Side-chain changes in a minibinder against a Bacteroidota ABM domain protein

The starting design was a helical minibinder of 64 residues, set against an ABM domain-containing protein from Bacteroidota. All structures and binding outcomes here are computed predictions, untested by experiment.

Target sequence: MSILLTAILRAKPGKSAALKELLLQLVKGSQAEAACRQYDLHQSKDEPNLFIFHEEWADQEGFELHQRAEHHQKFAEEAAELLDGKVAIHHTEKIG

Starting binder: MEMVIRKASSLLYQAKGEDDRRIKRSLHDQAEIALDIVFDNGINTPEVQRLQRMLIPLMIQLFM

Modelled complex:
């Protein structure tokens, strides 16, 4: 069963460009993974420090491989100093 | 509150070094609860802020 999630991240004031660069590197690595079905990054037009991921992974095993991938671990370590608070992470199911 | 802060710190460092995802999640969840208690008591020292930032990479690793 596929894994669906939405993640919402906010950059600290003055850190939006730096966070965007890290996010784009994460996108590049993640989209190359065999289990990746969707990995879309959006930036809010009204709040440029706000970024949203929409993700789909083929199964739990594929999602867990993504979470252990070098590009994912690098992002997790480097993003903390750029983020303004907690990341909002929503695991979902499609109901329509 | 000093004991709760020390517990949160211990849990976070254990979680950081933990390879088993289920154990890592349990350690993270316990640390988050401990830090919520500290925050609810009005304590937001630099050490508490540092510990709260340690939650961010764990959240990404576990849920993202």
């Amino acid at each position: 069963m596929s894994i669906l999630l939405t993640a919402i991240l906010r950059a600290k004031p003055g850190k939006s460009a730096a966070l965007k660069e890290l996010l784009l590197q994460l996108v590049k690595g993640s989209q190359a993974e065999a289990a990746c079905r969707q990995y879309d990054l959006h930036q809010s037009k009204d709040e440029p420090n706000l970024f949203i991921f929409h993700e789909e992974w083929a199964d739990q095993e594929g999602f867990e491989l993504h979470q252990r991938a070098e590009h994912h671990q690098k992002f997790a370590e480097e993003a903390a100093e750029l983020l303004d608070g907690k990341v909002a992470i929503h695991h979902t199911e499609k109901i329509g | 509150m000093e004991m709760v802060i020390r517990k949160a710190s211990s849990l976070l460092y254990q979680a950081k070094g933990e390879d088993d995802r289920r154990i890592k999640r349990s350690l993270h969840d316990q640390a988050e609860i401990a830090l919520d208690i500290v925050f609810d008591n009005g304590i937001n020292t630099p050490e508490v802020q540092r510990l709260q930032r340690m939650l961010i990479p764990l959240m990404i690793q576990l849920f993202m």

The binder's third helix made most of the contacts, laying Ile56, Pro57 and Ile60 along the target helix bearing Phe75, Ala76 and Ala80. Its terminal Met64 reached a hydrophobic pocket formed largely by the target's strands. From its second helix, Arg21 touched target Gln67 and Glu32 formed a salt bridge with target Lys86. Each mutation was made in, and compared with, the best design so far, called the parent.

The first trial, I60E, replaced an isoleucine nestled against target Phe75, Ala76 and Val87. It rendered the binder far less sticky in the prediction. No reliable bound arrangement emerged, but burying a carboxylate in that nonpolar patch would presumably be costly.

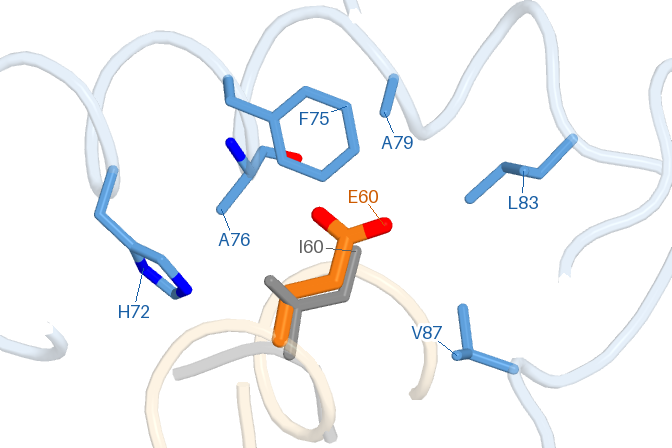
I60E with target Phe75, Ala76 and Val87, showing the old side chain in gray, the new one in orange and target residues in blue. These views use one predicted model apiece and draw its polar contacts as dashes; the text goes by what most predictions agree on, which may be fewer bonds.

Q61R changed a third-helix glutamine whose hydrogen bond to target Gln67 involved the backbone. The variant was predicted to engage the target about as strongly as the parent did. Arginine lay against target Ala76 and paired with Glu77, while binder Asp36 paired with target Lys86. Such salt bridges may barely repay the cost of shedding water.

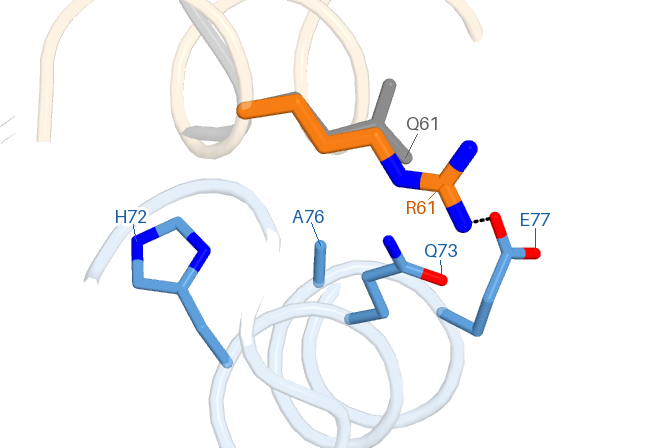
Q61R with target Gln73, Ala76 and Glu77.

Next door, L62I altered another residue with a backbone hydrogen bond to target Gln67. The modelled variant bound about equally well. The bond persisted, as one might expect of an interaction that needs no particular side chain.

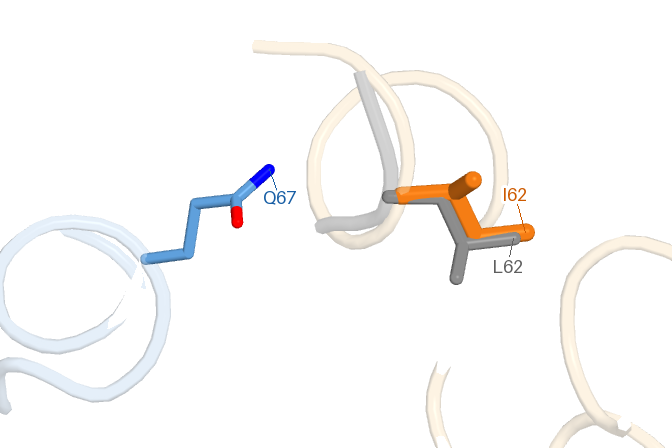
L62I with target Gln67.

R53K exchanged a third-helix arginine that only grazed target Ala80. With lysine in place, predicted binding roughly matched the parent's. Lysine met target Ala80 and formed a salt bridge with Glu81, and binder Asp36 paired with target Lys86. Added charge pairs again seemed to buy little.

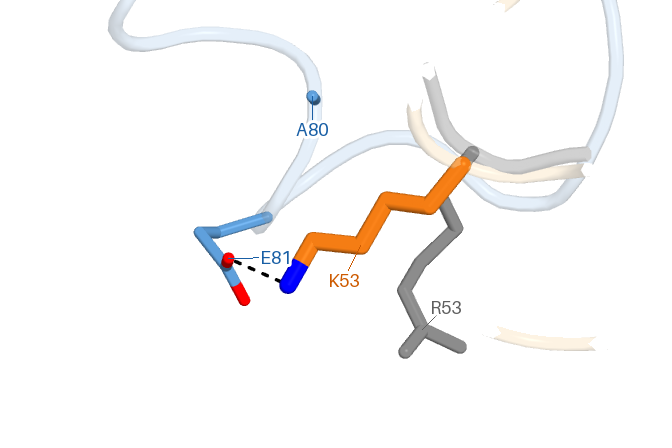
R53K with target Ala80 and Glu81.

M59Y put a ring where a third-helix methionine rested on target Lys86. The computed result was a wash. Tyrosine also reached target Val87 and Ile89, and binder Gln61 met target Ala76, but binder Phe63 lost target Ile89, so gains and losses may have cancelled.

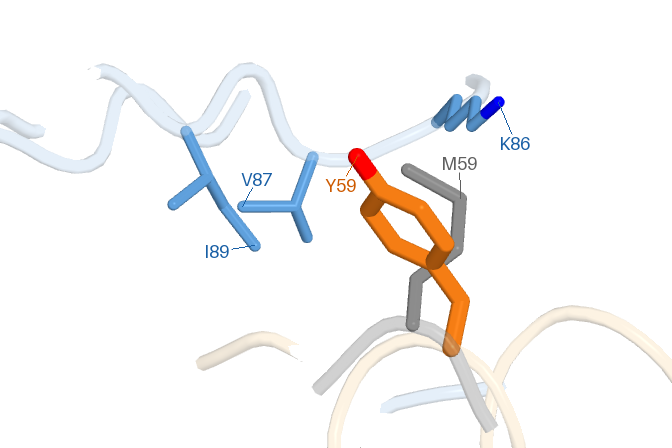
M59Y with target Lys86, Val87 and Ile89.

F63W enlarged the residue ending the third helix, which touched target Ile89 and made a backbone hydrogen bond to His91. It left the modelled binder about as sticky as before. Both contacts survived, and the larger ring apparently found nothing more to hold.

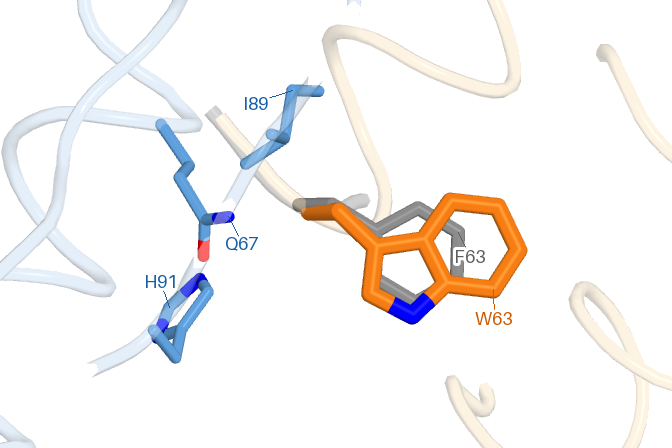
F63W with target Gln67, Ile89 and His91.

Q61L returned to the glutamine with the backbone link to target Gln67. The variant was predicted to engage about as strongly as the parent, which was still the starting design. Leucine leaned on target Gln73 and Ala76. Since polar, charged and nonpolar residues fared alike, this side chain probably mattered little.

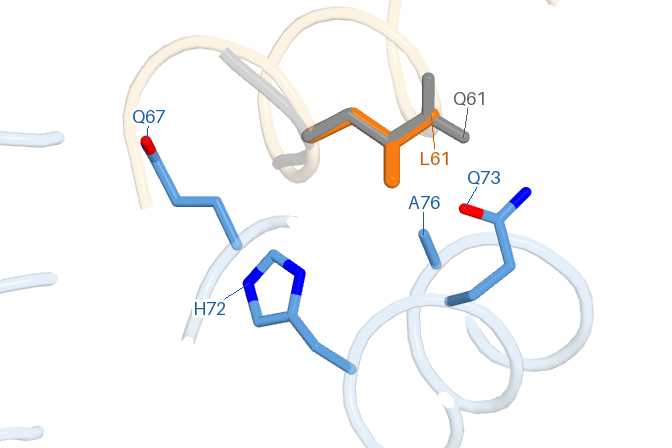
Q61L with target Gln67, Gln73 and Ala76.

M64W replaced the terminal methionine lying among target Ala7, Leu9, Phe53, Phe75 and Ile89. The variant bound better in the prediction and became the parent. Tryptophan kept those neighbours, added target Leu26 and Val87, and hydrogen-bonded to Glu55. The indole likely filled the pocket more completely while offering its NH to the carboxylate. That apparently outweighed binder Phe63 losing its hold on target Ile89 and His91, and binder Arg21 meeting the like-charged target Arg68.

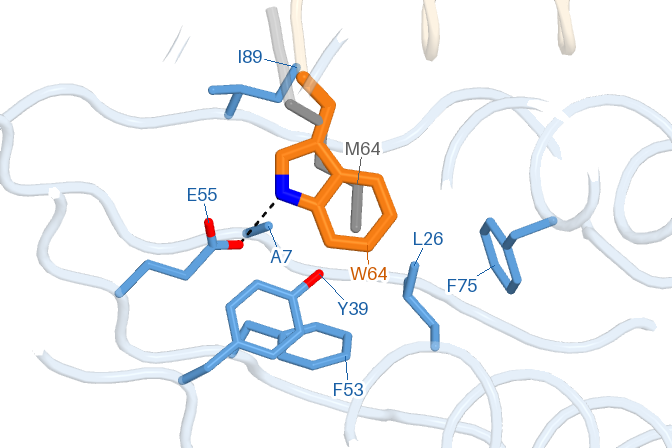
M64W with target Ala7, Leu26, Phe53, Glu55 and Phe75.

I56F changed the isoleucine seated on target Ala80. With phenylalanine in place, predicted binding was far worse than the parent's. The ring added target Ala79 and Leu83, and binder Arg53 met target Glu81, but binder Pro57 and Ile60 lost target Ala80 and Phe75, respectively. The extra bulk may have wedged the helices apart.

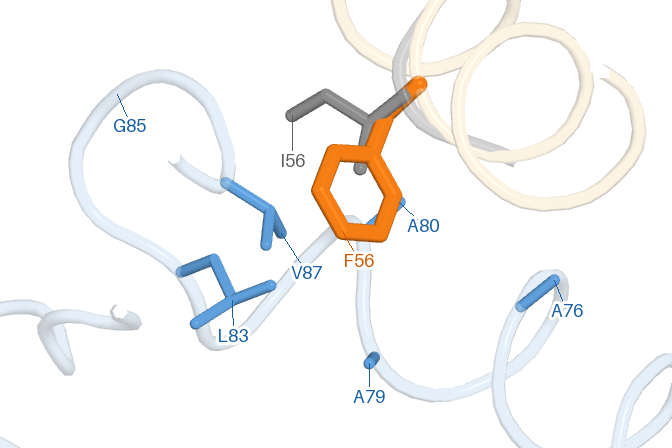
I56F with target Ala79, Ala80 and Leu83.

P57G removed a proline that, in this parent, touched target Ala76, Glu77 and Ala80. It was predicted to make little difference. Glycine only brushed the two alanines. Binder Arg53 settled against target Ala80 and Glu81, and binder Glu32 against target Lys86, while binder Arg21 eased off target Arg68. Any relief from removing a helical proline was perhaps offset by glycine's flexibility.

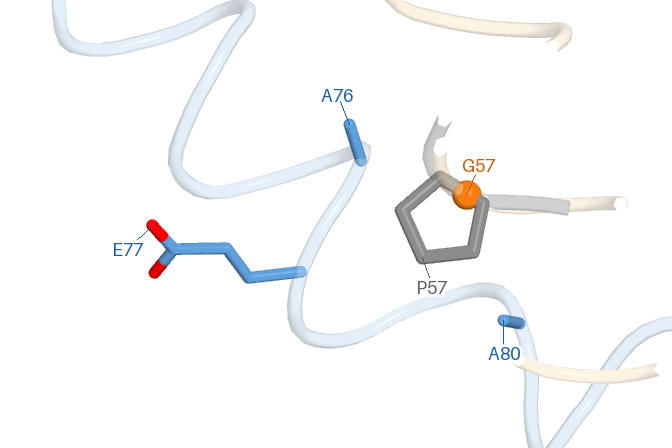
P57G with target Ala76, Glu77 and Ala80.

W64S put serine in place of the tryptophan that occupied the pocket and bonded to target Glu55. This rendered the binder far less sticky in the calculation. The complex could not be modelled with confidence, and serine was presumably too small and polar to anchor it.

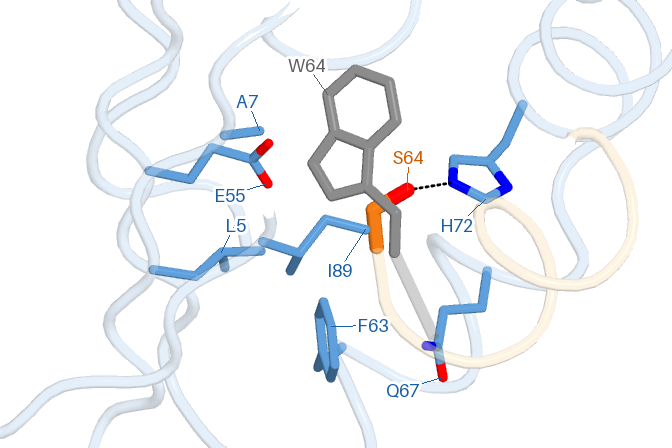
W64S with target Ala7, Glu55 and Ile89.

S10E changed a first-helix serine with no lasting target contact. The variant was expected to engage about as strongly as the parent did. Glutamate found no steady partner either, probably because it lay outside the interface.

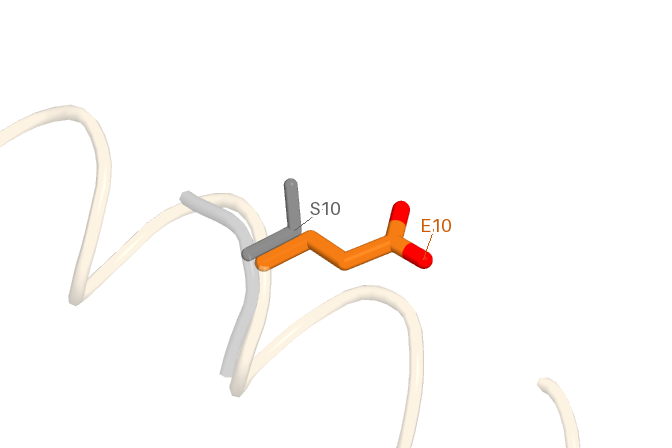
S10E, with no target residue near enough to draw.

R53I replaced the arginine that now skimmed target Lys12, Ala80 and Glu81. The modelled variant bound better and became the parent, carrying Trp64 with it. Isoleucine sat against target Ala80. A compact nonpolar group plausibly suited that methyl surface better than the long, charged arginine or lysine.

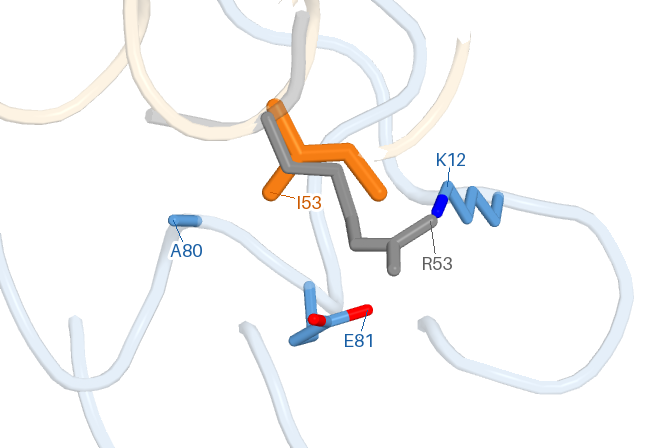
R53I with target Lys12, Ala80 and Glu81.

L62N exchanged a leucine that, in this parent, made only glancing contact with target Gln67. With asparagine in place, computed binding was far worse. The contact remained marginal and does not explain the loss. Since isoleucine had been tolerated earlier, the binder may need a hydrophobic residue here to keep its helix end in shape.

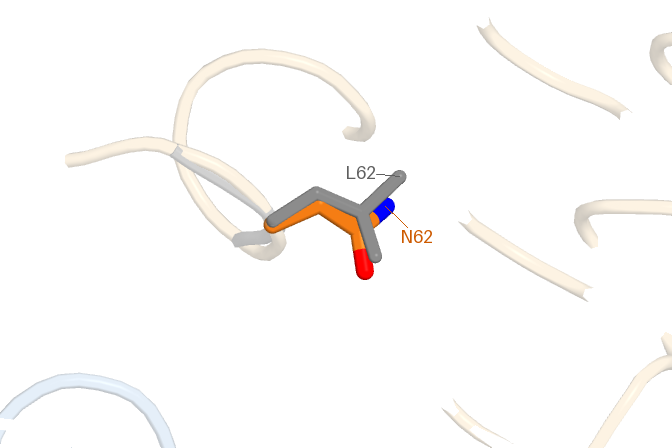
L62N, with no target residue close enough to show.

W64M restored methionine where tryptophan spanned the pocket from target Leu26 to Ile89. It was a large predicted setback. Methionine held only target Ala7, Phe53 and Ile89, with no bond to Glu55. Binder Phe63 regained target Ile89 and His91, apparently too little to make up for the emptier pocket.

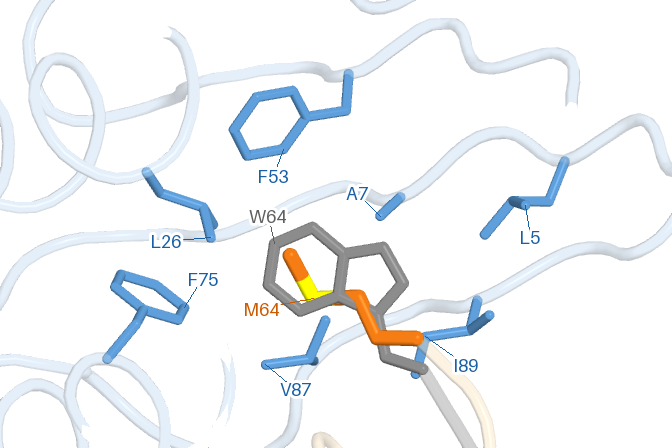
W64M with target Ala7, Leu26, Phe53 and Ile89.

P57A replaced the proline, now resting on target Ala76 and Ala80. It rendered the binder stickier in the prediction and was carried forward with Ile53 and Trp64. Alanine itself scarcely reached those target residues, but binder Ile56 gained target Gly85 and binder Gln61 gained target Ala76. Unlike proline or glycine, alanine favors a regular helix, which may have seated its neighbours better.

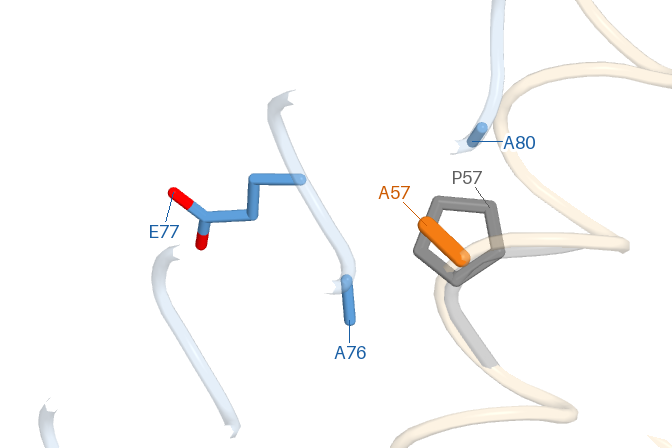
P57A with target Ala76, Glu77 and Ala80.

W64M was then tried in this new parent, whose tryptophan had the same pocket contacts, including target Glu55. The variant was predicted to engage less strongly. Methionine again reached only target Ala7, Phe53 and Ile89. Binder Phe63 recovered its earlier contacts, binder Asp36 paired with target Lys86, and binder Arg21 left target Arg68, but poorer pocket filling seemed to dominate.

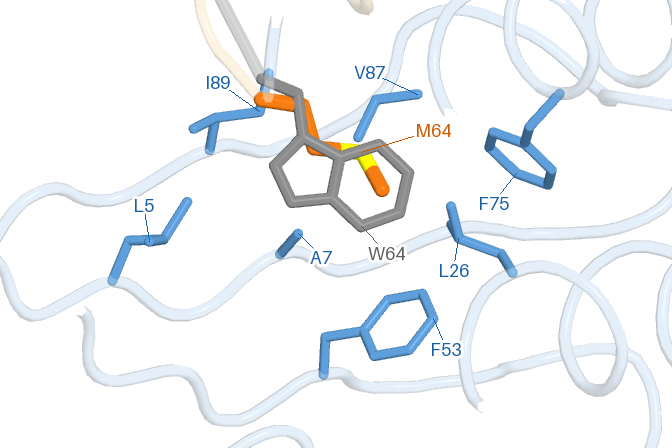
W64M with target Ala7, Phe53, Phe75 and Ile89.

W64L substituted a branched aliphatic side chain for that same pocket tryptophan. The modelled variant bound worse. Leucine touched only target Ile89, while binder Asp36 again gained target Lys86 and binder Arg21 lost target Arg68. Hydrophobicity alone was apparently no substitute for the indole's reach and hydrogen bond.

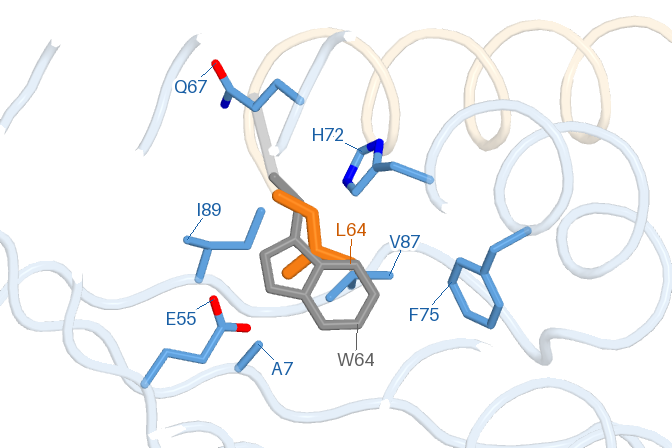
W64L with target Glu55, Phe75, Val87 and Ile89.

The best design overall combined R53I, P57A and M64W. Its predicted binding was far better than the starting design's, and its interface was modelled with confidence.

Final binder: MEMVIRKASSLLYQAKGEDDRRIKRSLHDQAEIALDIVFDNGINTPEVQRLQIMLIALMIQLFW

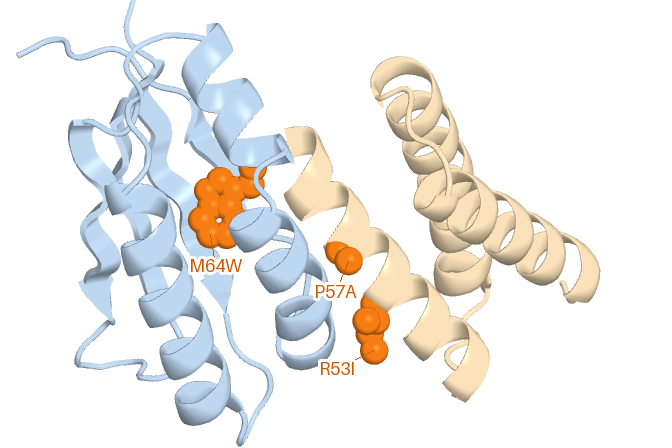
The whole final complex, with the target pale blue, the binder pale orange and side chains that differ from the start as orange spheres.

Against this target, the predictions favor a tryptophan at binder position 64, filling the hydrophobic pocket and bonding to target Glu55. Behind it they favor a helix with compact nonpolar side chains: binder Ile60 against target Phe75, Ala76 and Val87, binder Ile53 and Ile56 around target Ala80, and alanine at binder position 57. Backbone hydrogen bonds to target Gln67 and a salt bridge from binder Glu32 to target Lys86 round out the site.

Binder positions 59, 61 and 63 tolerated the substitutions tried, and extra salt bridges brought no clear predicted gain. The changes to avoid in the binder appear to be a smaller residue at 64, a negative charge at 60, a bulky ring at 56 and a small polar residue such as asparagine at 62.